# Variants of a minibinder against TsaE

The target is the tRNA threonylcarbamoyladenosine biosynthesis protein TsaE.

Target sequence: MFKFKSDAPARTAELARRLAGVLRPGTVICLDGDLGAGKTLFVQNLAASLGVQGEVTSPTFNLMNLYEDGRLPLVHFDLYRLEQEYELDEIGFYDYAENPDGLVLIEWAEKFPECLPEDHIALEIQRTDVEDERVLVFRLAGSALQDVYKEMEKLCQF

Starting binder sequence: SEEKVEEAREIYESMVERARAQKEKVIRLHPNDAEPIIEKVKRFFKRLSKIAAHKMEESDDPAQKAAFAAYIEILGELRDELVEQIKEIMAAQ

The two are predicted to dock like this:
């Protein structure tokens, strides 16, 4: 586990842009945090740094967006509106998230913890007593993404 | 009903296609190691079987329930067949 302290949205955005540089095919990032914690802002800046063109928005209502025009294919899920585990299959979640050949970003992943890919990087964005302050907590699940995780830790030194 | 049994068959046929596609993807990602391929294929079949069991439980049509029950068994047989195919491919390395 390692942490990154951000005192403003711009610092969170800069982190996301830098982290895009160490992602490789098969990387799964599971995003956790309260509504408005900054998950979608993080994803928007990550995607922009990967070269995704156009608007990147949280797929809260359509559940999944696919972006194929950046450096790597990006599948972006938002599980907020799902109520039951079986609905994951209805949106093709396992077909995309199990053994991905691009990048997978999952917002509200904590709703279905037992359905997540075994190997992923968990990112929790925590609020503090200071309004614009966030603590980003990174954890590694499984061993397959240890190389990406270590590179992320190095980048969090700024 | 015949419509409900046909619905179950279509779902099963889709699951077979998805399982074969998943196998090909995992082979592409792990070209030198049979054991990771086999484990990931088995995990995907476990998810498919769980989905089929859920649809069986939700159905109120006895013929459709019987169709899903049969397809769960056949999915197990397909899983074992694909595992053997993977072992044969990797043994020829």
């Amino acid at each position: 586990m390692f942490k990154f302290k951000s005192d403003a949205p711009a610092r969170t955005a800069e982190l996301a842009r830098r982290l895009a540089g160490v992602l490789r095919p098969g990387t799964v990032i599971c995003l956790d945090g309260d509504l408005g914690a900054g998950k979608t802002l993080f994803v928007q800046n990550l995607a922009a740094s990967l070269g995704v063109q156009g608007e990147v928005t949280s797929p809260t209502f359509n559940l999944m967006n696919l972006y194929e025009d950046g450096r790597l294919p990006l599948v972006h899920f938002d599980l907020y509106r799902l109520e039951q585990e079986y609905e994951l299959d209805e949106i093709g979640f396992y077909d995309y998230a199990e053994n991905p050949d691009g990048l997978v970003l999952i917002e509200w992943a904590e709703k279905f913890p037992e359905c997540l890919p075994e190997d992923h990087i968990a990112l929790e964005i925590q609020r503090t007593d200071v309004e614009d302050e966030r603590v980003l907590v990174f954890r590694l699940a499984g061993s397959a993404l240890q190389d990406v995780y270590k590179e992320m830790e190095k980048l969090c030194q700024f | 009903s015949e419509e409900k049994v046909e619905e179950a068959r279509e779902i099963y046929e889709s699951m077979v296609e998805r399982a074969r596609a998943q196998k090909e993807k995992v082979i592409r990602l792990h070209p030198n190691d049979a054991e990771p391929i086999i484990e990931k294929v088995k995990r995907f079949f476990k998810r498919l079987s769980k989905i089929a069991a859920h649809k069986m439980e939700e159905s109120d049509d006895p013929a459709q329930k019987a169709a899903f029950a049969a397809y769960i068994e056949i999915l197990g047989e397909l899983r074992d067949e694909l595992v053997e195919q993977i072992k044969e491919i990797m043994a020829a390395q």

All structures and effects on binding described here come from computation, and none has been measured experimentally.

## Trial 1: R18L

R18L ranks far lower than the starting design, which is the initial reference. In binder helix 1, R18 forms salt bridges with target D89 and D95 and lies against D95. The leucine variant has no reliably predicted binding position, plausibly because a neutral side chain cannot pair with either carboxylate.

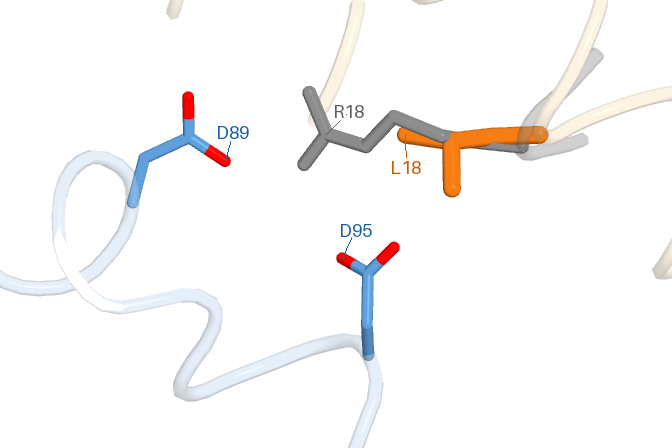
R18L is overlaid on the reference pose near target D89 and D95, with the old side chain gray, the new one orange and target residues blue. Each close-up shows one of several predicted models, with close polar atoms joined by dashes; the description keeps to bonds found in a majority of the models.

## Trial 2: K25N

K25N is computed to be strongly unfavorable. Binder K25, also in helix 1, hydrogen-bonds to the target backbone at D95 and E98 and touches D101. Asparagine is shorter and uncharged, so it probably cannot reach those carbonyls, and the variant's placement is uncertain.

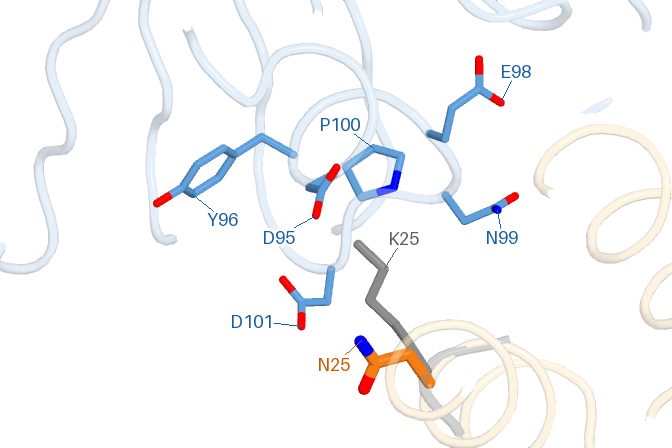
K25N is overlaid on the reference pose beside target D95, E98 and D101.

## Trial 3: K25Q

K25Q scores far below the reference, again without a dependable pose. Glutamine is longer than asparagine and also donates hydrogen bonds, which suggests that polarity alone cannot replace lysine's charge or full reach.

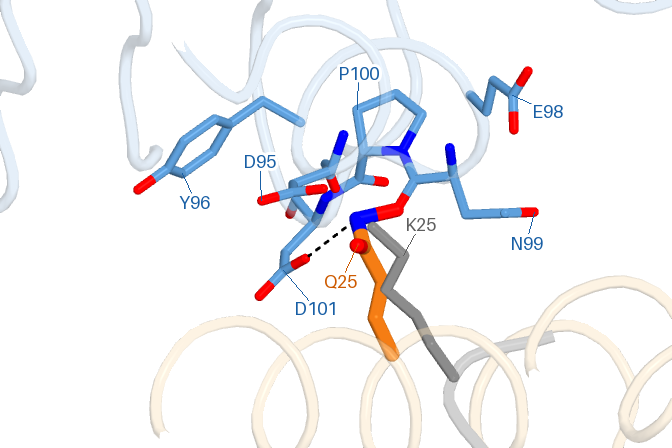
K25Q is shown with target D95, E98 and D101.

## Trial 4: R18L/V26A

R18L/V26A ranks much lower than the reference. It removes the arginine paired with target D89 and D95 and trims a helix 1 valine that rests on target N99. No convincing complex is predicted, but R18L alone has the same effect, so the cost of V26A is unknown.

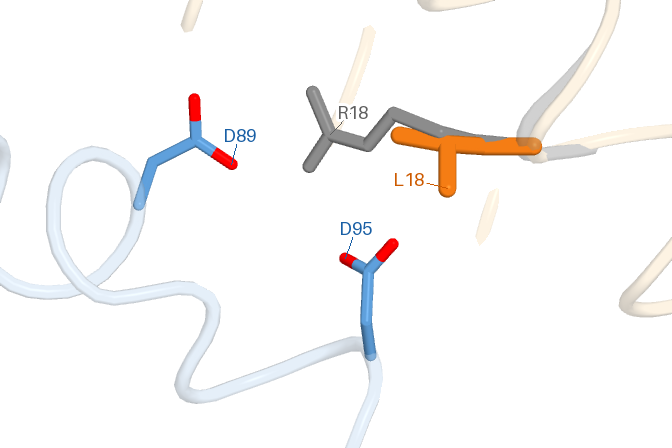
The R18L site is overlaid on the reference pose near target D89 and D95.

## Trial 5: I51K

I51K is computed to be highly unfavorable. In binder helix 2, I51 sits against target D89. Lysine could in principle pair with that acid, yet the variant has no well-defined pose, so the site may depend on compact nonpolar packing.

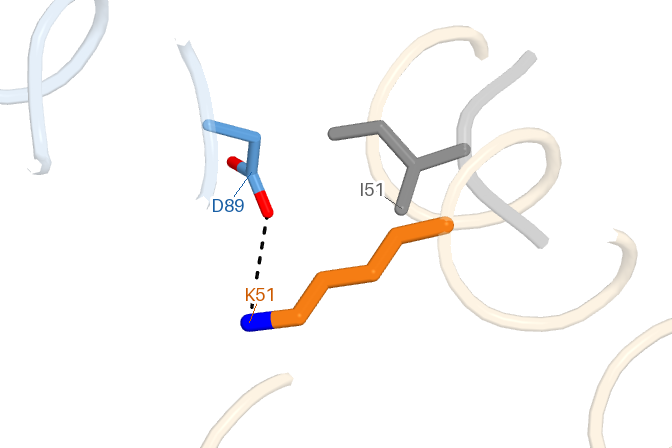
I51K is shown next to target D89.

## Trial 6: R18M

With R18M, the binder scores far below the reference and cannot be placed with confidence. Methionine mimics arginine's flexible stem but offers no charge to target D89 and D95. Together with R18L, this points to the salt bridges as the important feature.

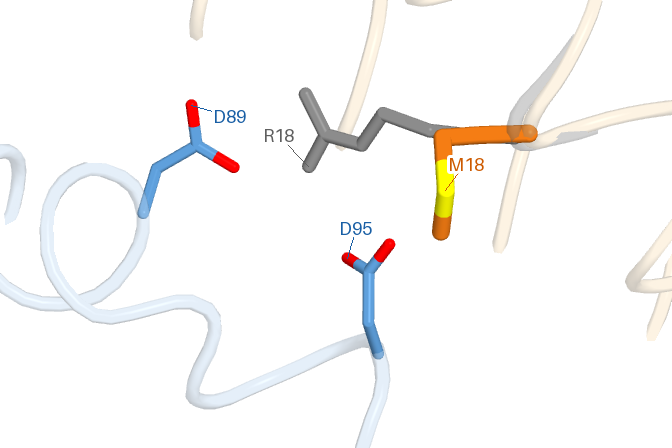
R18M is overlaid on the reference pose beside target D89 and D95.

## Trial 7: R47D

R47D ranks far lower than the reference. Binder R47, in helix 2, lies against target Y94 and C115 and forms a salt bridge with E98. Aspartate likely offers Y94 too little nonpolar surface and repels E98, although the predicted arrangement is too uncertain to confirm this.

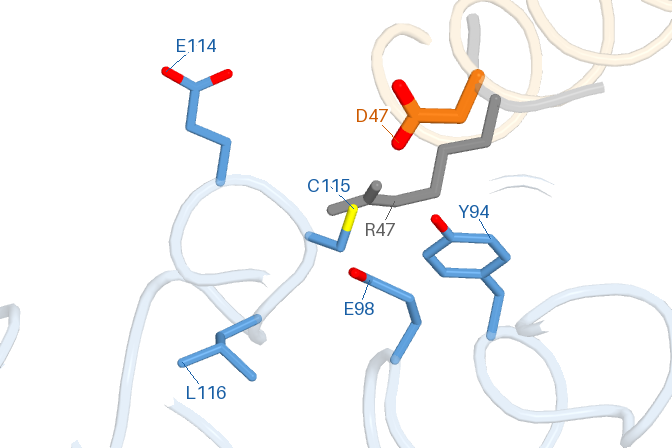
R47D is overlaid on the reference pose near target Y94, E98 and C115.

## Trial 8: Q22N

Q22N is computed to be very unfavorable. In helix 1, binder Q22 hydrogen-bonds to target N99. Asparagine keeps the amide on a chain one carbon shorter, and the lack of a reliable pose suggests that reach matters here.

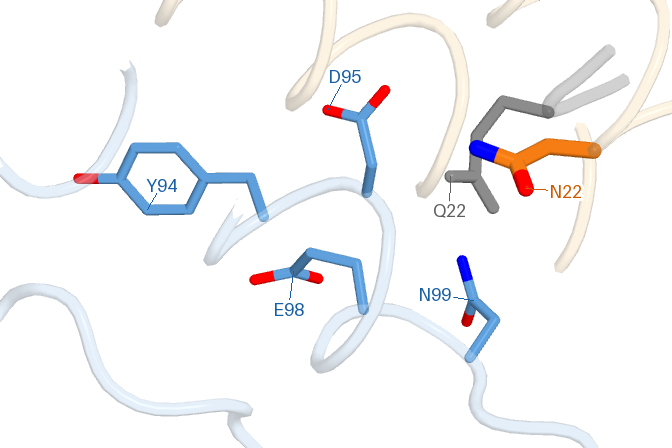
Q22N is overlaid on the reference pose beside target E98 and N99.

## Trial 9: H54M/E58M

H54M/E58M scores above the reference and replaces it. Of these helix 2 residues, H54 touches target Y86, while E58 has no consistent partner. After mutation both methionines lie against Y86, M54 also reaches target E85, and binder R47 gains a hydrogen bond to the backbone of target L116.

Flexible nonpolar side chains suit an aromatic ring, and removing a glutamate may also help near an acidic surface. Neither mutation is tested alone, so the gain belongs to the pair.

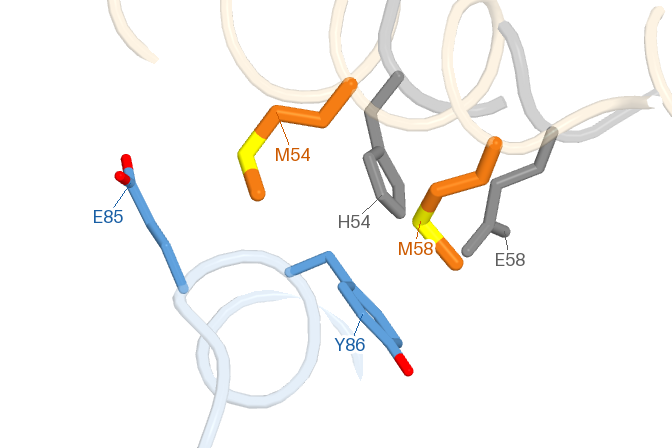
H54M/E58M is shown with target E85 and Y86.

## Trial 10: I74K

Adding I74K is computed to be favorable, and the mutation joins H54M/E58M in the reference. Position 74 is in binder helix 3, where neither side chain makes lasting contact with the target. Elsewhere, binder F44 loses its packing against target E98. The contacts do not explain the gain, though added positive charge might complement the acidic site from a distance.

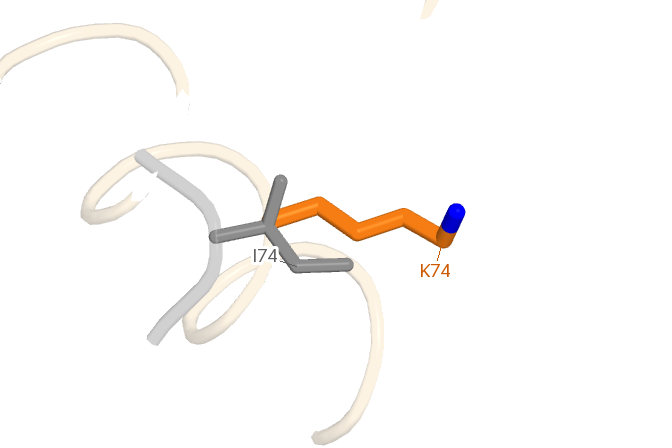
I74K is shown with no target residue close enough to draw.

## Trial 11: R47I

R47I ranks higher than the reference and is carried forward. Binder R47 has a salt bridge to target E98, packing against Y94 and C115, and hydrogen bonds to the backbone of E114 and C115. Isoleucine gives up the polar contacts and rests on Y94 and E98.

Nearby, binder Q22 gains packing against target E98, and binder K25 picks up contacts with the target's E98 backbone and D101 while losing packing on N99. Binder F44 and I51 lose contact with target D95 and Y86, respectively. Position 47 appears to need nonpolar surface, which arginine's stem partly supplies, more than charge.

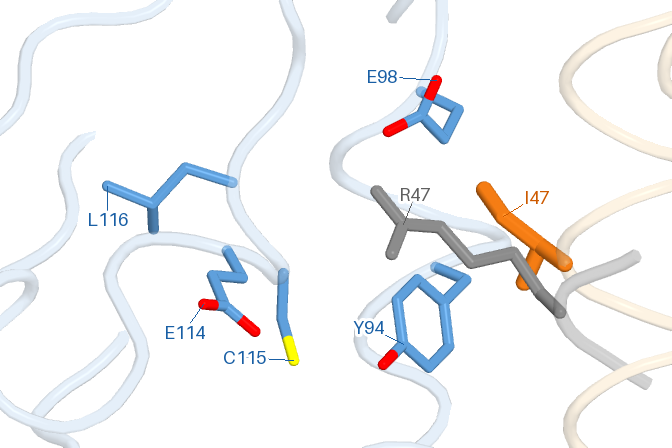
R47I is shown with target Y94, E98, E114 and C115.

## Trial 12: K25R/V26T

K25R/V26T scores below the reference. Binder R25 keeps lysine's hydrogen bonds to the target backbone at D95 and N99 and its contact with D101, but loses the bond to E98 and the packing on P100. Binder T26 only grazes target N99, against which valine rests. Either mutation, or both, could account for the decline.

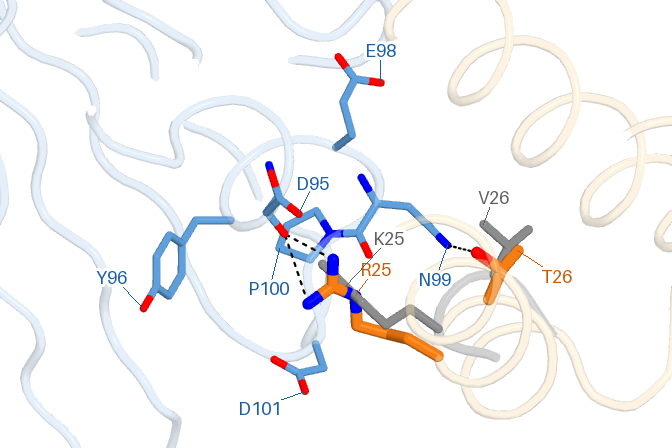
K25R/V26T is shown with target D95 and E98 through D101.

## Trial 13: K50Y/I51G

K50Y/I51G is computed to be strongly unfavorable, and no dependable complex emerges. The mutations remove binder K50's salt bridge to target E85 and binder I51's packing against target D89 and Y94. Glycine may also destabilize helix 2, but these effects cannot be separated.

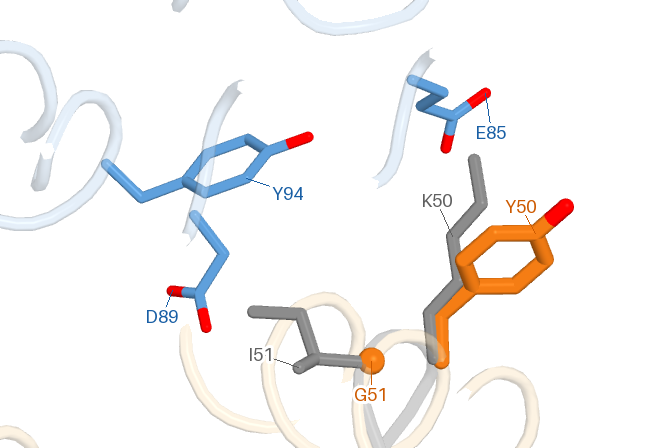
K50Y/I51G is overlaid on the reference pose near target E85, D89 and Y94.

## Trial 14: R18E/K50Q

R18E/K50Q ranks far lower than the reference, and its docking is unresolved. R18E reverses the charge facing target D89 and D95, while K50Q neutralizes the partner of target E85. Repulsion at position 18 would fit the earlier results there, although K50Q may contribute.

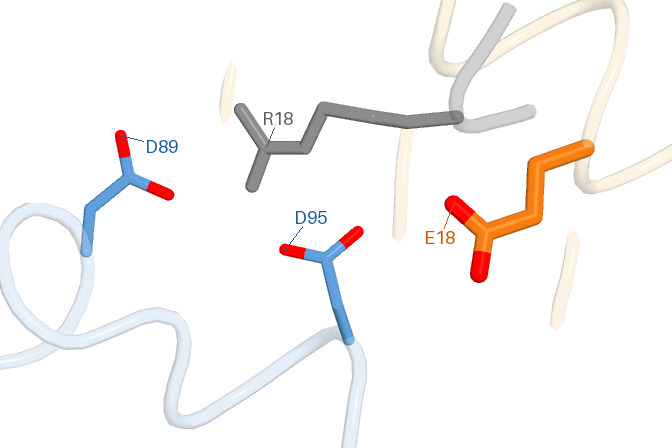
The R18E site is overlaid on the reference pose beside target D89 and D95.

## Trial 15: I47N

I47N scores far below the reference. Binder N47 still touches target Y94, but target E98 loses its packing with binder positions 22, 44 and 47. Binder K40 trades a salt bridge with target D119 for a hydrogen bond to N99, and binder K25 and F44 gain packing on target N99 and D95, respectively. As with aspartate, a short polar side chain seems poorly suited to this position.

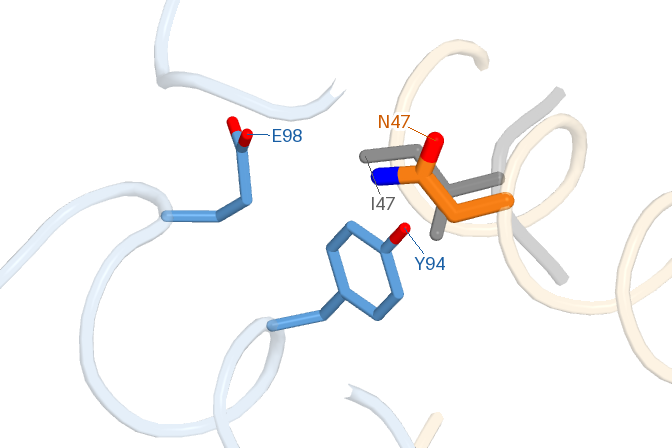
I47N is shown with target Y94 and E98.

## Trial 16: D60E

D60E ranks about level with the reference and is not kept. The mutation preserves the charge in a binder loop where neither residue consistently touches the target, which fits the neutral result.

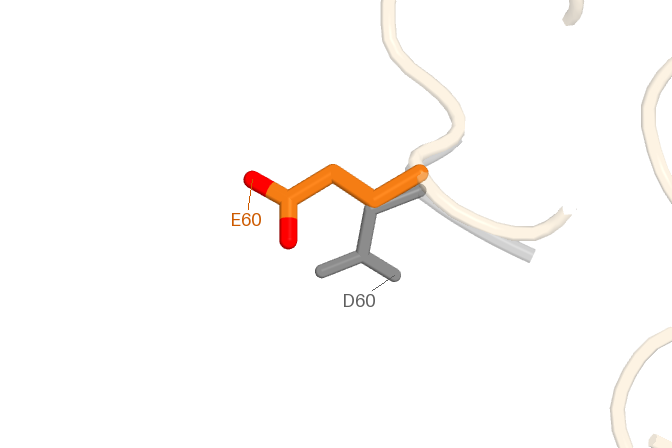
D60E is shown with no target residue near enough to include.

## Trial 17: K25S

K25S is computed to be highly unfavorable and leaves the pose in doubt. Serine is probably too short to replace binder K25's hydrogen bonds to the target backbone at D95, E98 and N99, or its packing against P100 and D101. Like asparagine and glutamine, it also lacks the positive charge.

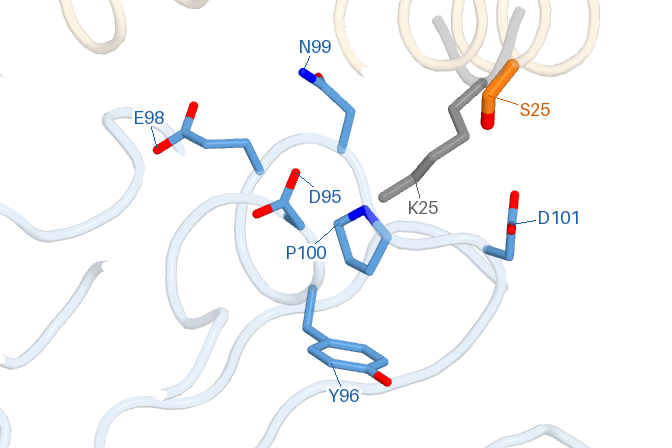
K25S is overlaid on the reference pose near target D95 and E98 through D101.

## Final design and target preferences

The best design is H54M/E58M/I74K/R47I, which ranks far higher than the start and has a confidently predicted interface.

Final sequence: SEEKVEEAREIYESMVERARAQKEKVIRLHPNDAEPIIEKVKRFFKILSKIAAMKMEMSDDPAQKAAFAAYIEKLGELRDELVEQIKEIMAAQ

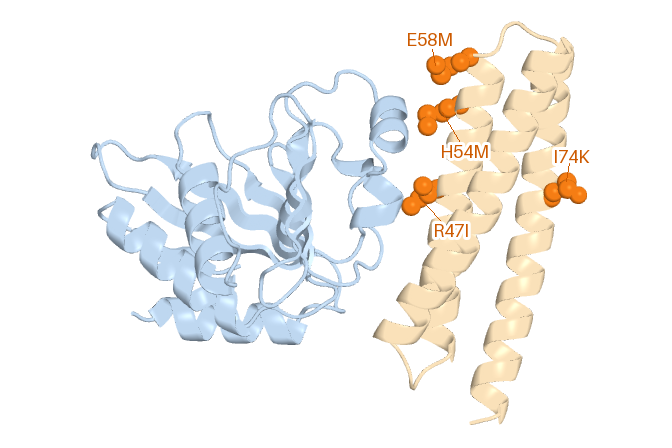
The final complex is shown with the target pale blue, the binder pale orange and side chains that differ from the start as orange spheres.

The predictions favor long, positively charged side chains against this acidic site. In binder helix 1, R18 pairs with target D89 and D95, and K25 reaches the target backbone at D95, E98 and N99. Binder Q22, beside target E98, appears to need its full length. Binder R28, K40, R43 and K50 add salt bridges whose individual value is untested.

Along helix 2, the predictions favor nonpolar packing on the target's tyrosines, with isoleucines at binder positions 47 and 51 against Y94 and the methionine pair at 54 and 58 against Y86. They disfavor removing the positive charge at binder positions 18 or 25, shortening 22, placing a short polar or acidic residue at 47, and putting lysine at 51, even with an acid nearby.